Editing a nanobody against CpxR

The surface covered by this nanobody is a short strand of CpxR, its flanking loops and a nearby helix. CpxR is the response regulator of a copper-sensing two-component system in Gammaproteobacteria. All structures and binding outcomes here were predicted by computer, and none was measured.

Target: MRRSHWSEQQQSSDNGSPTLEVDALSLNPGRQEASFDGQTLELTGTEFTLLYLLAQHLGQVVSREHLSQEVLGKRLTPFDRAIDMHISNLRRKLPERKDGHPWFKTLRGRGYLMVSAS

Starting nanobody, numbered sequentially rather than by an antibody scheme: DVQLVESGGGLVQAGGSLRLSCAASGFIFSLEWMYWGRQAPGKGREWVSGINGSGAAKAYASSVKGRFTISRDNAKNTLYLQMNNLKPEDTALYYCARSLTTGLGPFNLEYLHWGQGTQVTVSS

Backbone model:
Amino acid sequence: MRRSHWSEQQQSSDNGSPTLEVDALSLNPGRQEASFDGQTLELTGTEFTLLYLLAQHLGQVVSREHLSQEVLGKRLTPFDRAIDMHISNLRRKLPERKDGHPWFKTLRGRGYLMVSAS
Amino acid sequence: DVQLVESGGGLVQAGGSLRLSCAASGFIFSLEWMYWGRQAPGKGREWVSGINGSGAAKAYASSVKGRFTISRDNAKNTLYLQMNNLKPEDTALYYCARSLTTGLGPFNLEYLHWGQGTQVTVSS
């Protein structure tokens, strides 16, 4: 089952969650630190978790329901805009990508994705 | 029909470097995340590094970050791992892997298809 994959990955390694690098963005979950081109970004813990989850699924849609559960620990309810607000905050805090692509694409009715370079 | 063939392992002194290669066939290499894992004697297999199809996203275990660099050449269907500043603790059989499922990313070892491995031995 999908949630057991996280548990079994932890069983296979003492290294903790991996550092992800996308373009000039570096995400270190062990330090809860994001940087762009070597410069630390001022993200909240929620913003970091959201960014990391989207980067793990680079180029793939992640539903708002999935994001709400994994990032906020709660089920998405009607008119709940918390995830959308955090995406908006992230867009403001992330420098422009060096490849000219937007960081996120909104797919109404489906969710969000972090854009993969071509 | 999927084949993953690792090479480039060997004996090296601590502080040295090695570059591993993985020749891939039987699938569309440029569309898939690829991974390196390793298994030391008497230990379970551990995830080391991953790279997405285009090479735009890379992931590293904390124990190798800053020392190892994953890369790929999609024209040659080849995955690489550049290993610098090697330590005795890096001694292991190193495996190339691909995902058996889409959308799971680099963190789901259970769903990976593994090659046969290439031995890396780091002496003190």
């Amino acid at each position: 089952m999908r949630r057991s994959h996280w548990s079994e990955q932890q069983q296979s390694s003492d290294n903790g969650s991996p550092t992800l690098e996308v373009d000039a963005l570096s995400l270190n979950p062990g330090r809860q630190e994001a940087s762009f081109d070597g410069q630390t970004l001022e993200l909240t813990g929620t913003e970091f978790t959201l960014l990391y989850l989207l980067a793990q699924h680079l180029g793939q849609v992640v539903s708002r329901e999935h994001l709400s559960q994994e990032v906020l620990g709660k089920r998405l309810t009607p008119f709940d805009r918390a995830i959308d607000m955090h995406i908006s905050n992230l867009r403001r805090k992330l420098p422009e990508r060096k490849d000219g692509h937007p960081w996120f694409k909104t797919l109404r009715g489906r969710g969000y994705l972090m854009v993969s370079a071509s | 029909d999927v084949q993953l063939v690792e090479s480039g392992g060997g004996l090296v002194q601590a502080g040295g470097s090695l570059r591993l290669s993985c020749a891939a066939s039987g699938f569309i290499f440029s569309l898939e995340w690829m991974y390196w894992g390793r298994q030391a004697p008497g230990k379970g297999r551990e995830w080391v590094s991953g790279i997405n199809g285009s090479g735009a996203a890379k992931a590293y275990a904390s124990s190798v970050k800053g020392r190892f660099t994953i890369s790929r050449d999609n024209a040659k269907n080849t995955l690489y791992l550049q290993m610098n500043n090697l330590k005795p603790e890096d001694t292991a059989l190193y495996y190339c892997a691909r995902s058996l499922t889409t959308g799971l990313g680099p963190f789901n070892l259970e769903y990976l298809h593994w090659g046969q491995g290439t031995q890396v031995t780091v002496s003190s």

Initially, binder residues A56, K58 and Y60 formed backbone-to-backbone hydrogen bonds with target D23, E21 and T19, respectively. Binder K65 made a salt bridge with target E21, while binder W47 and F107 rested against target P18. Each trial edited the current lead, the best design up to that point.

1. K58T changed a CDR2 residue whose backbone bonded to target E21, and Y111R a CDR3 residue without steady contact. The predicted outcome was a loss of affinity. The variant could not be placed confidently, leaving the cause unclear.

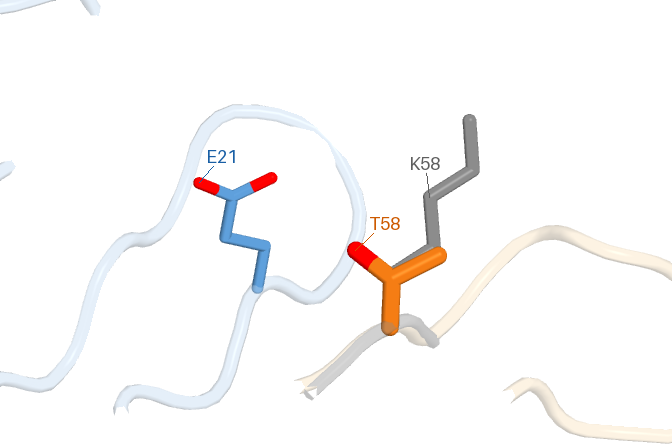
K58T overlaid on the earlier pose near target E21, with the old side chain gray, the new one orange and the target blue. Here and below, any dashes link polar atoms that lie close in one sampled model; only those that persist from model to model count as bonds in the text.

2. A56G and K58T altered the CDR2 residues bonded to target D23 and E21. Introduced into the current lead, they produced a loss in predicted binding. No reliable pose emerged; glycine's flexibility may have loosened the pairing, but its effect was not isolated.

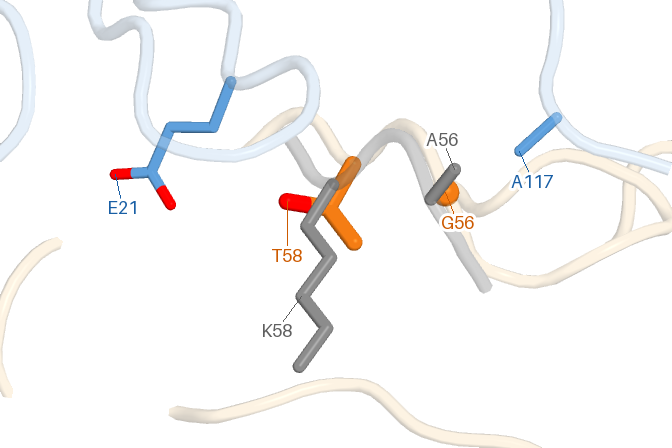
A56G and K58T near target E21 and A117.

3. A59V changed a CDR2 residue grazing target P18, T19 and L20, and L109Y a CDR3 residue grazing target S12. Computationally, this binder compared unfavorably with the current lead. Its placement was uncertain, so crowding by the larger side chains was only a possibility.

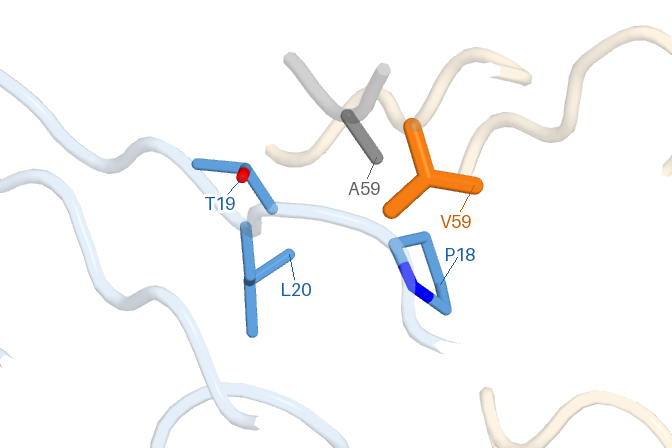
A59V beside target P18, T19 and L20.

4. W33H replaced a CDR1 tryptophan that brushed target Q56. The prediction was a probable wash. Binder H33 found no steady partner, the pose shifted, and binder H113 met target R3, perhaps trading one marginal contact for another. The edit was not kept.

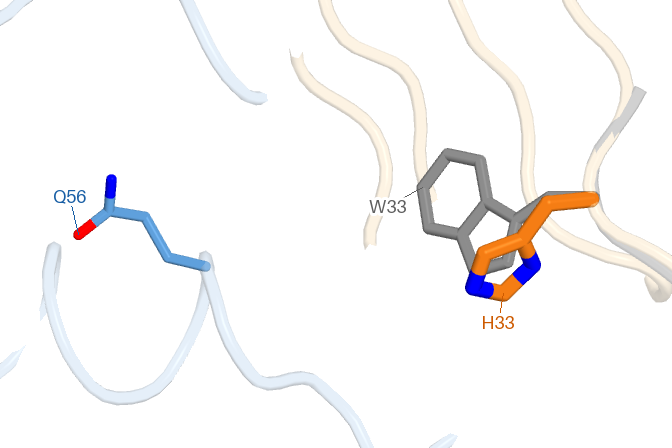
W33H near target Q56.

5. K58D reversed the charge of the residue bonded to target E21, while G103L enlarged a CDR3 residue skimming target H57 and Q60. Predicted affinity fell. There was no dependable pose, although repulsion between the new aspartate and target E21 was a plausible contributor.

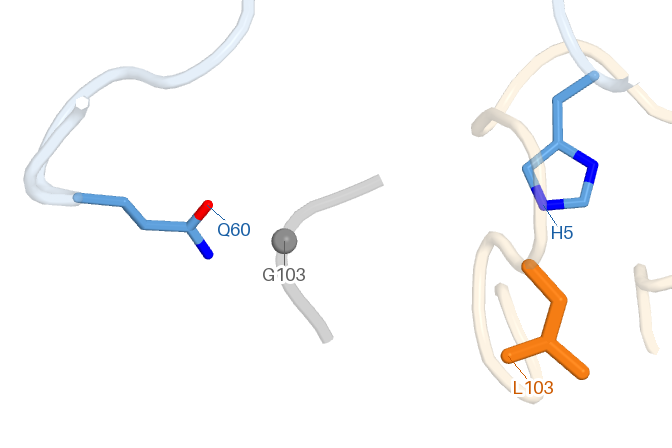
G103L overlaid on the earlier pose, with target H5 and Q60.

6. W33R replaced the tryptophan brushing target Q56, and N108S a CDR3 residue with no stable partner. Together they weakened modelled binding. No trustworthy structure was available to explain why.

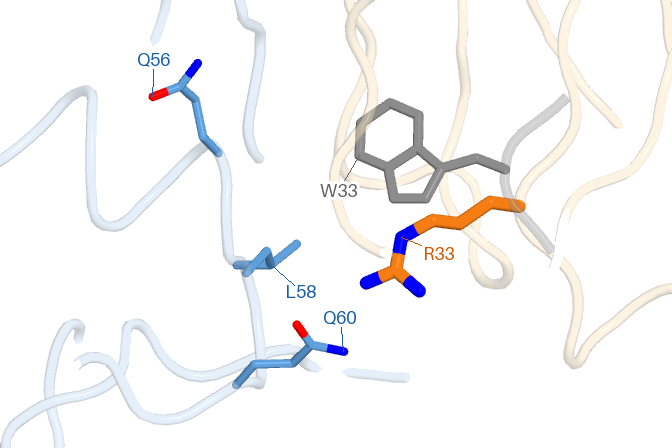
W33R with target Q56, L58 and Q60.

7. K58T alone changed the residue paired with target E21. The variant was computed to bind less well than the current lead, still the starting design. It lacked a confident pose, so this edit could account for the losses in trials 1 and 2. Although the original bond used the backbone, lysine's positive charge may have suited this acidic stretch.

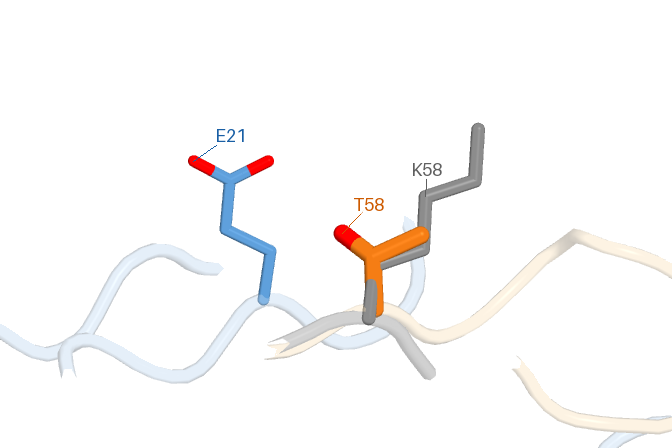
K58T beside target E21.

8. F107D replaced a CDR3 phenylalanine lying against target P18, L20 and Q56. The prediction was an improvement, and the variant became the current lead. Binder D107 held no steady contact and the pose shifted: binder W114 settled against target S4, while binder Y60 stopped packing against target E21. Aspartate prefers water to a nonpolar patch, so it may have let the loop rearrange favorably.

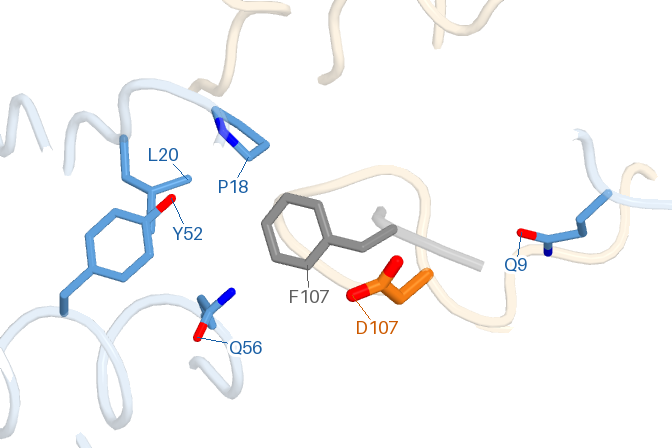
F107D with target P18, L20, Y52 and Q56.

9. A56I enlarged the residue bonded to target D23, and G103Q changed one that now lacked steady contact. The predicted outcome was a gain of affinity, and both were carried forward. Binder I56 kept the backbone bond and added packing against target D23 and D99. Binder Q103 only grazed target Q56, and binder Y60 regained its packing with target E21. Isoleucine plausibly filled space that alanine left open, though neither edit was tested alone.

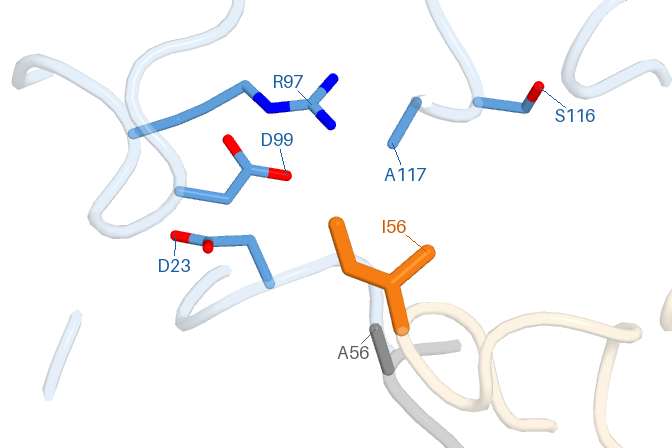
A56I among target D23, R97, D99, S116 and A117.

10. K58Y changed the partner of target E21, and D107T a residue lightly touching target Q10. Introduced into the current lead, they produced a large loss in predicted binding. Binder Y58 kept the bond and leaned on target E21; binder T107 had no steady contact. Binder A57 and A59 gained packing with target V22 and L20, but binder Y60 and W114 lost theirs with target E21 and H5. The new ring may have displaced its neighbor Y60, and removing either charge may also have mattered.

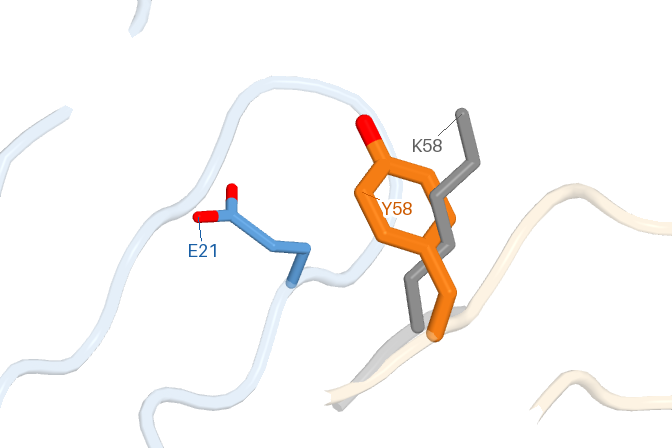
K58Y beside target E21.

11. In CDR3, L104I changed a leucine packed against target L20, and Y111H a tyrosine skimming target S4 and H5. Computationally, the variant compared unfavorably with the current lead. Binder I104 merely brushed target L20 and Q56, and binder H111 had no stable partner. Binder T102 lost its backbone hydrogen bond to target Q60, and binder W114 its packing with target H5. Isoleucine branches nearer the backbone and may have fitted this patch less well.

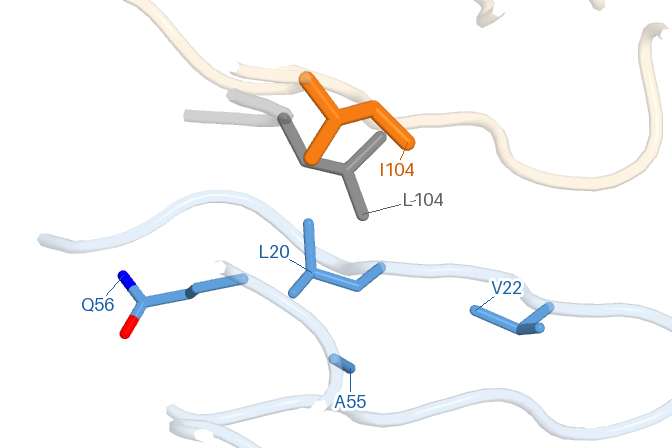
L104I with target L20, V22, A55 and Q56.

12. P106R replaced a CDR3 proline resting on target P18. It was a probable wash in the prediction and was not kept. Binder R106 made no steady contact, and binder W114 no longer packed against target H5. New hydrogen bonds from binder Q103 and L104 to target H57 and Q56 may have compensated.

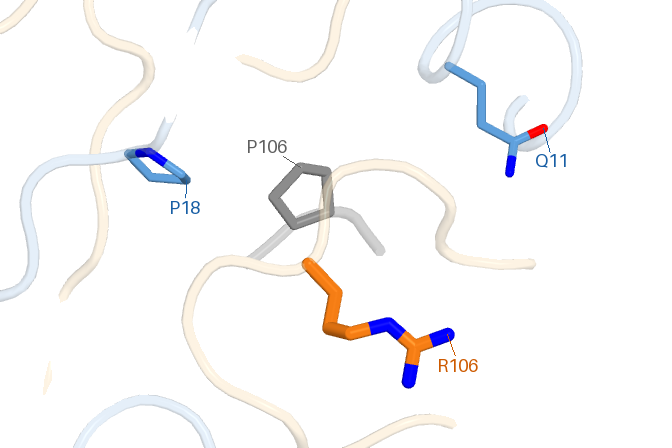
P106R near target Q11 and P18.

13. In CDR3, E110D changed a residue grazing target W6, and H113W one grazing target R2 and R3. Predicted affinity was about unchanged, and the current lead stood. Neither new residue held a contact, the pose shifted, and binder W114 lost its packing with target H5. These peripheral contacts probably contributed little.

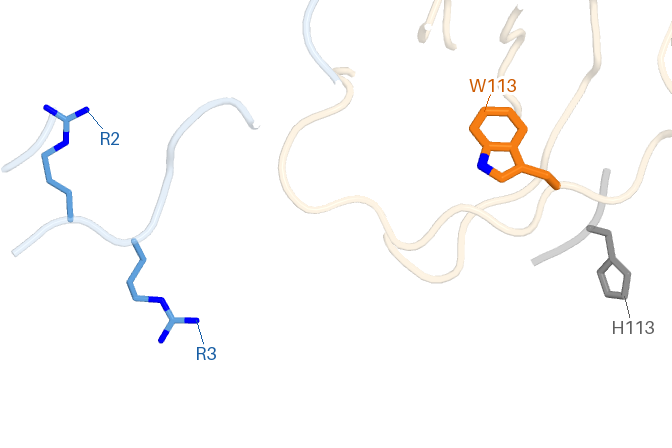
H113W near target R2 and R3.

14. M34I changed a CDR1 residue without steady contact, and L112I a CDR3 residue brushing target R3 and S4. The pair produced a gain in modelled binding and joined the current lead. Binder I34 still had no partner, and binder I112 skimmed target R2 and R3. Binder L104 gained a backbone-to-backbone bond with target Q56, while binder W114 lost its packing with target H5. The benefit may have been indirect, through loop positioning.

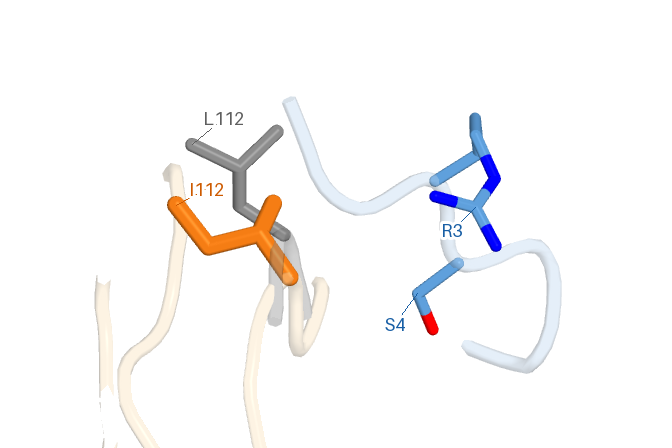
L112I beside target R3 and S4.

15. I56V shortened the side chain against target D23 and D99, and L109D changed one grazing target S7. This binder was computed to bind less well than the current lead. Binder V56 kept the backbone bond and packed against target V22 and D23, but no longer D99; binder D109 brushed target S4. Binder W47 and P106 gained contacts with target Q10 and W6, but binder T102 lost its bond to target Q60. Either the shorter reach or the new charge could have been responsible.

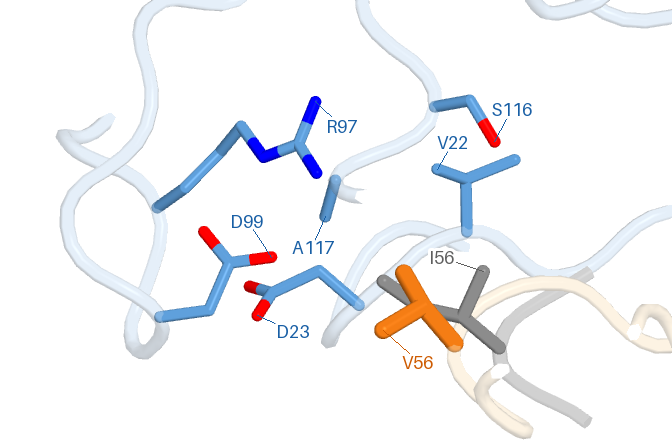
I56V with target V22, D23, R97 and D99.

The best design came from trial 14 and carried M34I, A56I, G103Q, F107D and L112I. Its predicted binding was far better than that of the start, with moderate confidence in the modelled interface.

Final nanobody: DVQLVESGGGLVQAGGSLRLSCAASGFIFSLEWIYWGRQAPGKGREWVSGINGSGIAKAYASSVKGRFTISRDNAKNTLYLQMNNLKPEDTALYYCARSLTTQLGPDNLEYIHWGQGTQVTVSS

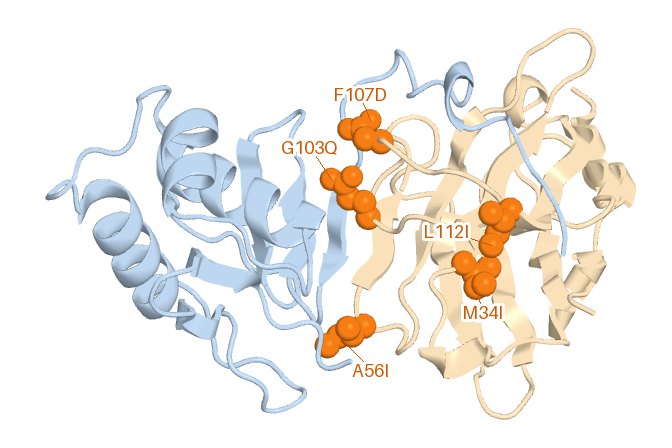
The final complex, with the target pale blue, the binder pale orange and the changed side chains as orange spheres.

The predictions favor a binder whose positions 56, 58 and 60 pair backbones with target D23, E21 and T19. The favored design has isoleucine at 56 reaching target D99, lysine at 58, and tyrosine at 60 lying against target E21. In CDR3, it has leucine at 104 against target L20 and Q56, and a backbone bond from T102 to target Q60. Binder W47 and P106 cover target P18, although the proline proved replaceable.

The predictions also favor aspartate over phenylalanine at binder position 107, despite its reduced contact. They argue most clearly against replacing binder K58. More tentatively, since those edits came in pairs, they argue against shortening binder I56 or changing the branching of binder L104.